The binder covered an exposed strand edge of the energy transducer TonB, from an unclassified Hymenobacter, along with the neighbouring sheet face, a helix and the N-terminal tail. All structures and outcomes here came from computation, and none was checked at the bench.

Target: MVKPDEPARPVGGTEAFFAWIQENQKYPALARQRKVEGRVMMEFIVEKDGSLVEPKVIKRLGSGLDEEALRLIKAAPKWTPARYKGQPMKQKMVLPVVFQL

Starting 94-residue minibinder: MSEIIEVETEEEVIEKLAELLGGDEEVREAVKFALEEAFDDEDDDVTYIALIWPDDDKPERGFTILDFIPWKDEDGNIYLEILDKNIIYKLKKK

This is the structural model for those sequences.
């Protein structure tokens, strides 16, 4: 296995990526009515071109939140891909999409 | 210089990494998922995995990142390197 010397990162940094998630989430009406909050755990791959592909929900919250988390990952800006000696490579990511009212 | 820590079980690795991230049940579950994915040889599109975990309830305020680098030696011992923490966990193959 070739170890990357440069890990994949969101353009603008991790803080900017999660701020984008907060600013762009559309809280489902059912989840708001039921006051459902928490973390939807997501898995996805950062491709060699920086695109986010194969998103999967690892831990569900229900009430439409899982679908909103998927939408957000699919709509997110590209990341900078992982690299080894300047050559781009894939990296799998695990992270929470946080929903708070 | 990485520190090598011998452990007997994957559960010990999960416990130690979860403590680094704050030690609650949700963190433990996230670490377990990431560690299981790191050792899954059936993923032919992925070479390594990272876990990104927010430092508090407002994720825009800070994050911890764990990049998981697994390998095996000739004797079958399994190693998990945590790149950002300069730690290597060694599981003895039975």
């Amino acid at each position: 296995m070739v170890k990357p010397d440069e890990p994949a990162r969101p353009v603008g940094g991790t803080e900017a990526f999660f701020a984008w998630i907060q600013e762009n989430q559309k809280y489902p009406a059912l989840a708001r009515q039921r006051k459902v909050e928490g973390r939807v755990m997501m898995e996805f791959i950062v491709e060699k071109d920086g695109s986010l592909v194969e998103p999967k929900v690892i831990k569900r919250l229900g009430s439409g939140l899982d679908e909103e988390a998927l939408r957000l990952i699919k709509a997110a800006p590209k990341w900078t891909p992982a690299r080894y000696k300047g050559q781009p490579m894939k990296q799998k990511m695990v992270l929470p999409v946080v929903f708070q009212l | 210089m990485s520190e090598i820590i011998e452990v007997e079980t994957e559960e010990e690795v999960i416990e130690k990494l979860a403590e680094l991230l704050g030690g609650d049940e949700e963190v433990r579950e996230a670490v377990k998922f990431a560690l299981e994915e790191a050792f899954d040889d059936e993923d032919d599109d992925v070479t390594y995995i990272a876990l990104i975990w927010p430092d508090d309830d407002k994720p825009e305020r800070g994050f911890t990142i764990l990049d998981f680098i697994p390998w095996k030696d000739e004797d079958g011992n399994i190693y998990l390197e945590i790149l950002d923490k300069n730690i290597i966990y060694k599981l003895k193959k039975k």

The binder's second strand paired with target K92 and V94, while its second helix faced target R39, I58 and K59. Below, substituted residues belong to the binder and their contact partners to TonB. Each design was compared with the parent sequence, the best one up to that point.

Design 1, E26W+D45S, replaced a helix glutamate salt-bridged to R39 and K59 and a loop aspartate paired with K90. Computed binding went down. W26 lay against R39 and P96, but the salt bridges were gone, a likely cost on this basic surface, and the binder shifted.

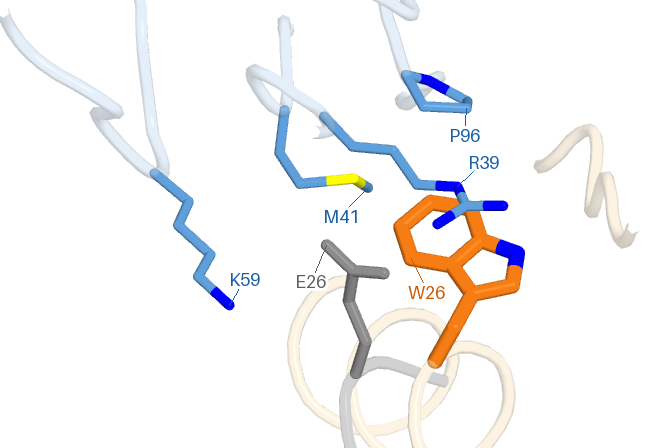
E26W near target R39, K59 and P96, with the old side chain gray, the new one orange and target residues blue. Only one of the repeated predictions is pictured each time, with dashes for its possible hydrogen bonds; only those that persist from model to model count as bonds in the text.

Design 2, E26S+L51W+I52A, changed that glutamate and two strand residues: L51 touched V94, and I52 nestled among F18, W79, M93 and L95. The predicted loss was large. No reliable placement emerged, though shrinking I52 plausibly emptied a hydrophobic pocket.

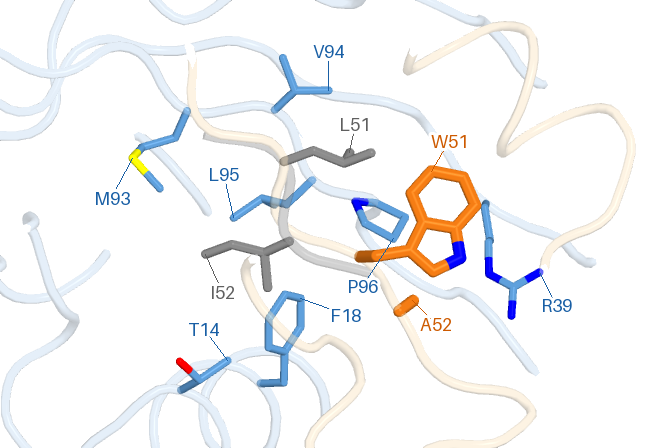
I52A and L51W overlaid on the earlier pose, near target F18, M93, V94 and L95.

Design 3, E26L+E81R, altered the partner of R39 and K59 and a glutamate paired with K3. Predicted affinity decreased. L26 merely rested against R39, and R81 put a positive charge beside K3. New bridges from binder D24 and D56 to R39 apparently did not compensate.

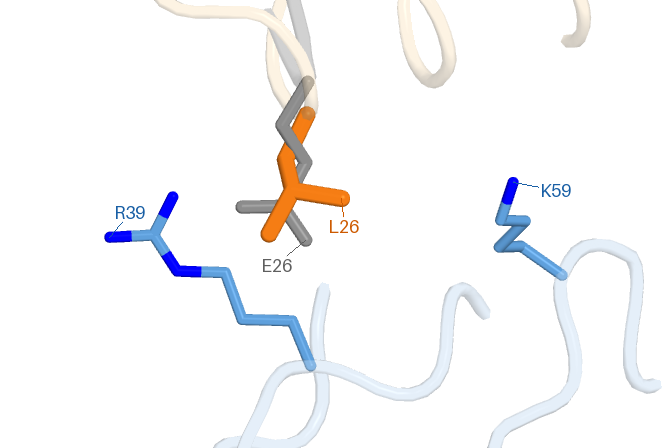
E26L with target R39 and K59.

In design 4, A50I+F63L, the alanine had touched M93 and made backbone hydrogen bonds to K92 and V94, while the phenylalanine covered T14, E15 and F18. Predicted binding was much weaker. The complex could not be modelled with confidence, so crowding at position 50 is only a guess.

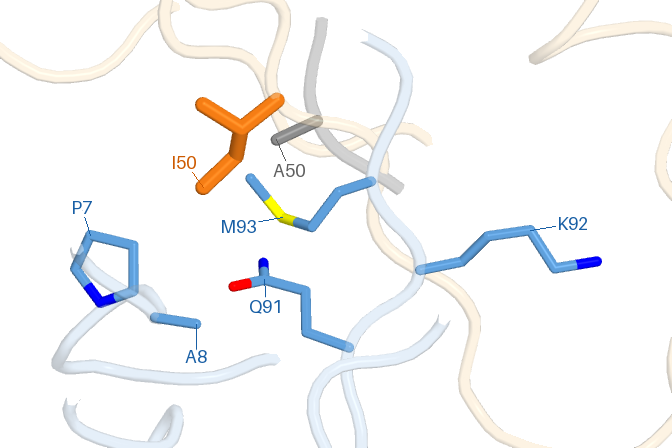
A50I near target Q91, K92 and M93.

Design 5, W53F+F63S, shrank a tryptophan lying across R39, M41 and P96, plus the same helix-covering phenylalanine. The pair was predicted to diminish binding. F53 only grazed R39 and S63 held no lasting contact, suggesting that too little surface was buried.

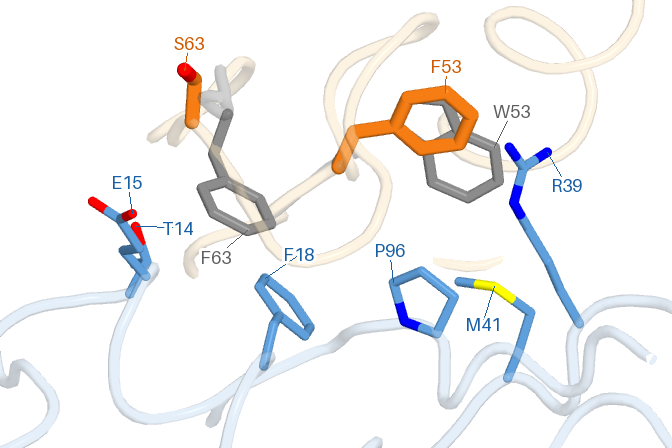
W53F and F63S with target T14, E15, F18, R39, M41 and P96.

Design 6 was Y48F+I49V+D67N. Y48 had touched P4 and paired its backbone with K92, I49 had met K92 and V94, and D67 had hydrogen-bonded to Q91. Predicted affinity increased greatly, and this became the parent sequence. F48 kept the backbone bond and contacted M1, V2, K3, P4 and M89. V49 retained K92, and N67 added P7 while holding Q91. Losing the hydroxyl may have let the ring settle against the tail, although no substitution was tested alone.

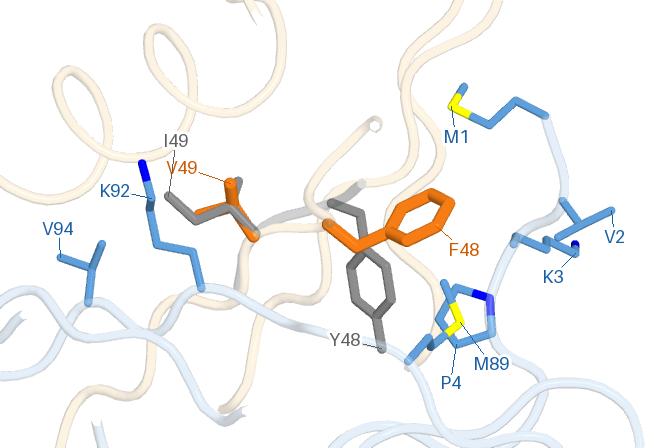
Y48F and I49V with target M1 through P4, M89, K92 and V94.

Design 7, E37R+F48Q+L51Y, replaced that ring, the leucine on V94, and a glutamate bridged to K92 but close to E43. Computed binding fell. R37 paired with E43, Q48 hydrogen-bonded to A8 and Q91, and Y51 met R39. However, the binder moved and position 48 left the tail, which probably outweighed the new bonds.

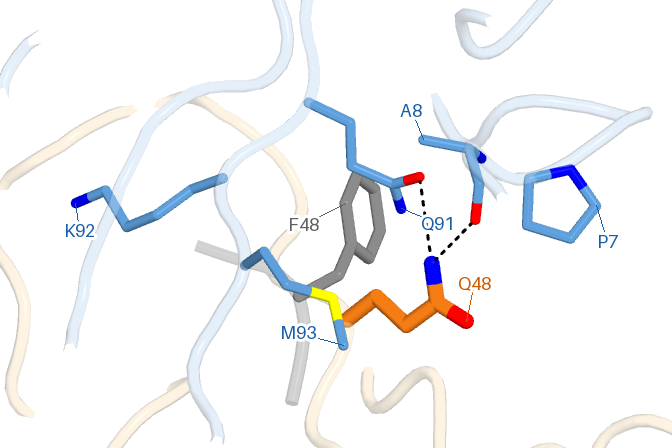
F48Q near target A8, Q91 and M93, with the old binder overlaid on the new pose.

Design 8, A30D+T47D, put acids where alanine had touched M41 and threonine K92. Predicted binding was essentially unchanged, so the parent stayed. D30 bridged to R39 and K59, but binder E26 lost R39 and binder E29 lost K59, apparently an even trade. D47 found no stable partner.

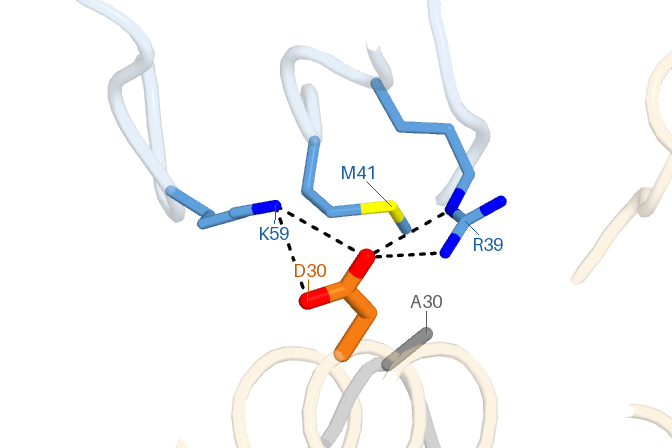
A30D with target R39, M41 and K59, the old binder overlaid on the new pose.

Design 9, F48L+L51E, exchanged the ring against the tail and the leucine against V94. Computed binding dropped sharply. The binder's position was left uncertain, but a smaller group at 48 and a charge beside a valine could both have hurt.

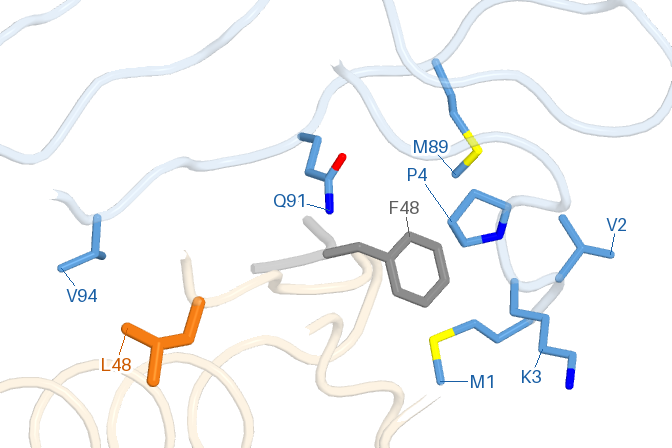
F48L overlaid on the earlier pose, near target M1 through P4 and M89.

Design 10, A50M+W53L+D75E, changed the alanine against M93, the tryptophan over R39, M41 and P96, and a loop aspartate with no regular partner. A large predicted loss followed. M50 still touched M93 but lost its backbone bond to K92, and L53 and E75 made no lasting contact. Extra bulk may have strained the strand pairing.

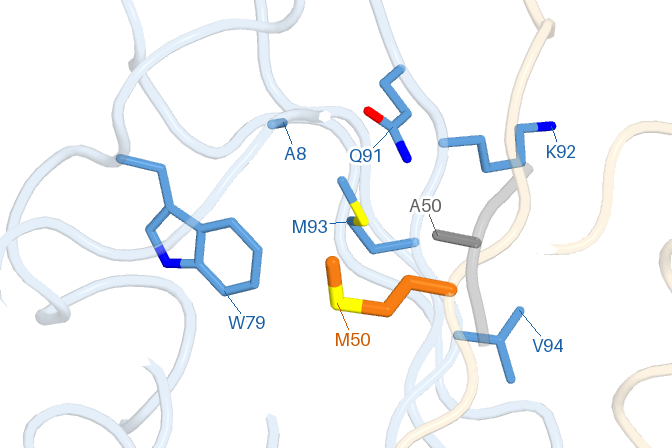
A50M with target K92, M93 and V94.

In design 11, E37K+I65P+P70A, the glutamate had bridged to K92, while I65 and P70 only brushed T14 and M1. Predicted affinity decreased steeply. K37 lay against E43 but near the like-charged K92, and neither other position held contact. Proline may have distorted the third strand, since binder F63 lost T14 and E15.

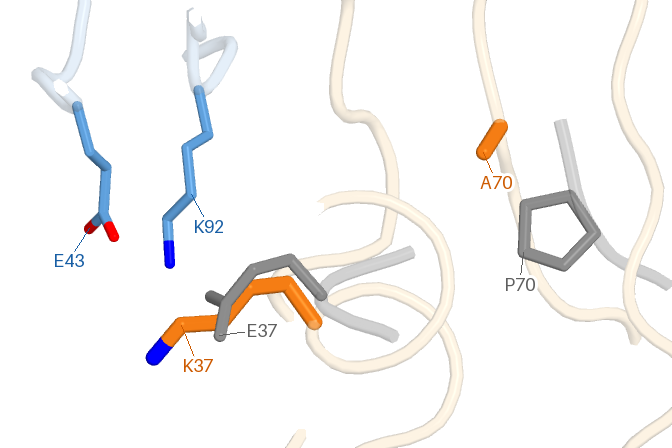
E37K and P70A, shown with target E43 and K92.

Design 12, E37D+F63K+E81D, shortened the acids paired with K92 and K3 and replaced the ring on T14 and E15. Predicted binding was far weaker. D37 kept its bridge, D81 did not, and K63 scarcely reached T14. As with serine, uncovering the target helix was a likely cost.

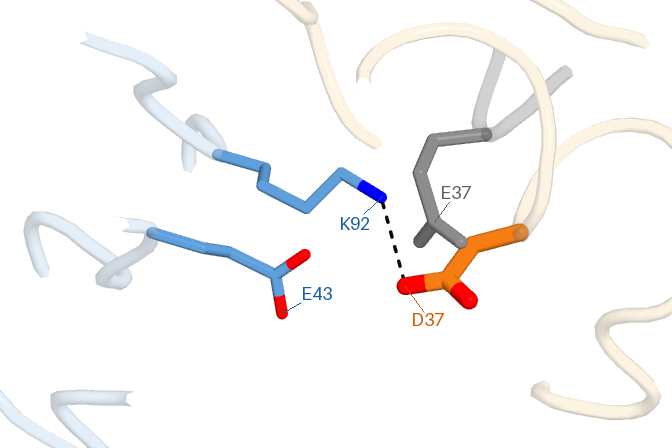
E37D with target E43 and K92.

Design 13, A50E+E81D, changed the alanine beside M93 and the partner of K3. Computed binding went down a long way. Both kept their contacts, although binder N67 lost P7 and binder I69 lost P4. The contacts explain little, but burying a charge against methionine would be expensive.

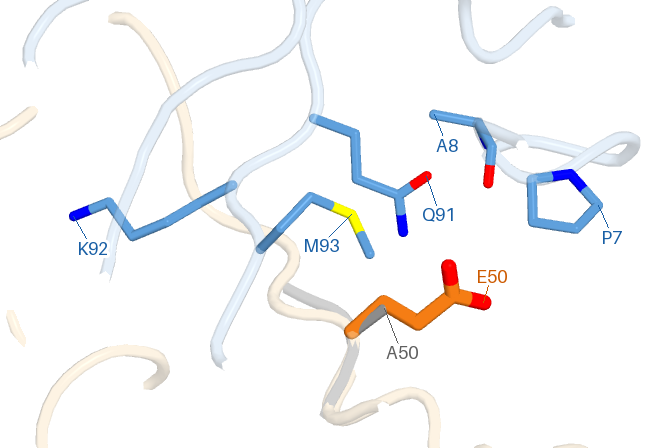
A50E near target Q91, K92 and M93.

Design 14, E29I+V46S+L83E, replaced a glutamate bridged to K59 and loop residues skimming M1 (V46) and P4 and P7 (L83). It was predicted to diminish binding severely. I29 met M41, I58 and K59, S46 remained marginal, and E83 lost touch. The binder shifted and its F48, V49 and W53 each shed a contact, perhaps cancelling any benefit.

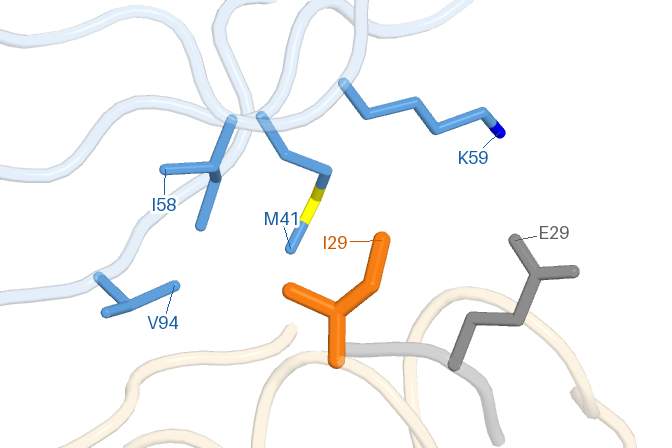
E29I with target M41, I58, K59 and V94.

Design 15, A34I+F48A+N67R, altered an alanine on V94, the ring against the tail, and the asparagine at P7 and Q91. The result was a heavy predicted loss. I34 still touched V94, but A48 reached only P4 and Q91, and R67 lost the hydrogen bond. Reduced coverage of the tail probably contributed.

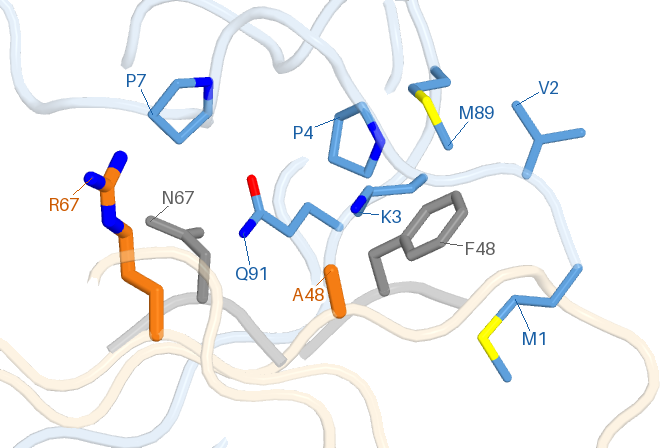
F48A and N67R with target M1 through P4, P7, M89 and Q91.

Design 16, F33Y+F68L, changed a helix ring lying against E43, I58 and V94, and a strand residue with no persistent contact. Predicted binding was stronger, making this the new parent sequence. Y33 kept all three neighbours and added a hydrogen bond to E43, the likeliest explanation, though L68, still out of contact, could have acted through the fold.

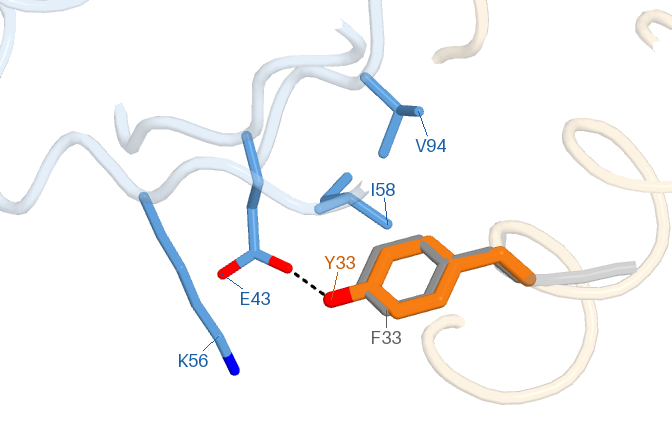
F33Y with target E43, K56, I58 and V94.

Design 17, T47V+E60Y+E81D, replaced a threonine against Q91 and K92, a loop glutamate without a steady partner, and the acid paired with K3. Computed binding hardly moved, and the parent was retained. Y60 reached F18 and Q22, V47 just skimmed K90, and D81 kept its bridge, so the changes may have offset each other.

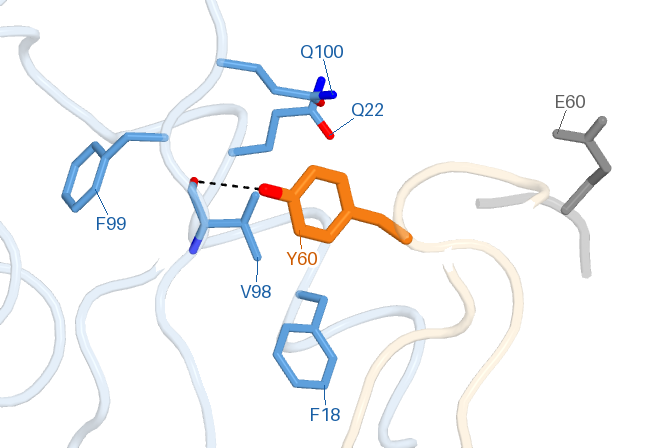
E60Y near target F18 and Q22, with the old binder overlaid on the new pose.

The best overall was design 16, carrying F33Y+Y48F+I49V+D67N+F68L, with a confidently modelled interface and predicted binding far stronger than at the start.

Final sequence: MSEIIEVETEEEVIEKLAELLGGDEEVREAVKYALEEAFDDEDDDVTFVALIWPDDDKPERGFTILNLIPWKDEDGNIYLEILDKNIIYKLKKK

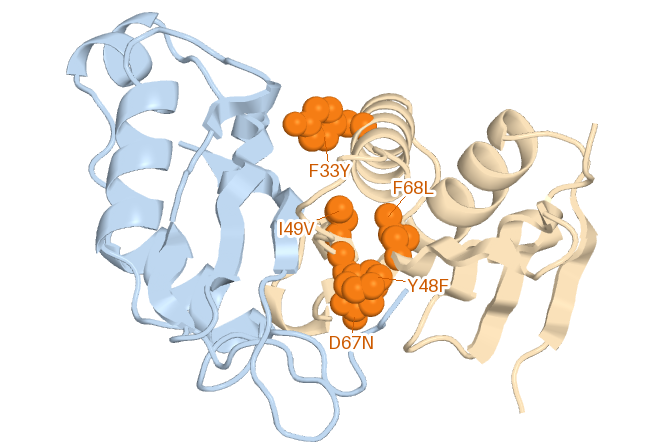
The final complex, with the target pale blue, the binder pale orange and side chains differing from the start as orange spheres.

For this target, the predictions favor a binder strand paired with TonB's K92 and V94, with phenylalanine at binder position 48 against the tail, alanine at 50 beside M93, and hydrophobic L51 and I52. They also favor large aromatics on either side: binder W53 over target R39, M41 and P96, and binder F63 on the target helix. Binder Y33 and N67 supply hydrogen bonds to target E43 and Q91, while acids suit the target's R39, K59, K92 and K3.

Since substitutions came in groups, individual assignments remain inferences. The models argue against bulk or charge at binder position 50, non-aromatic residues at 48 or 63, a smaller side chain at 53, and removing salt bridges without replacing them.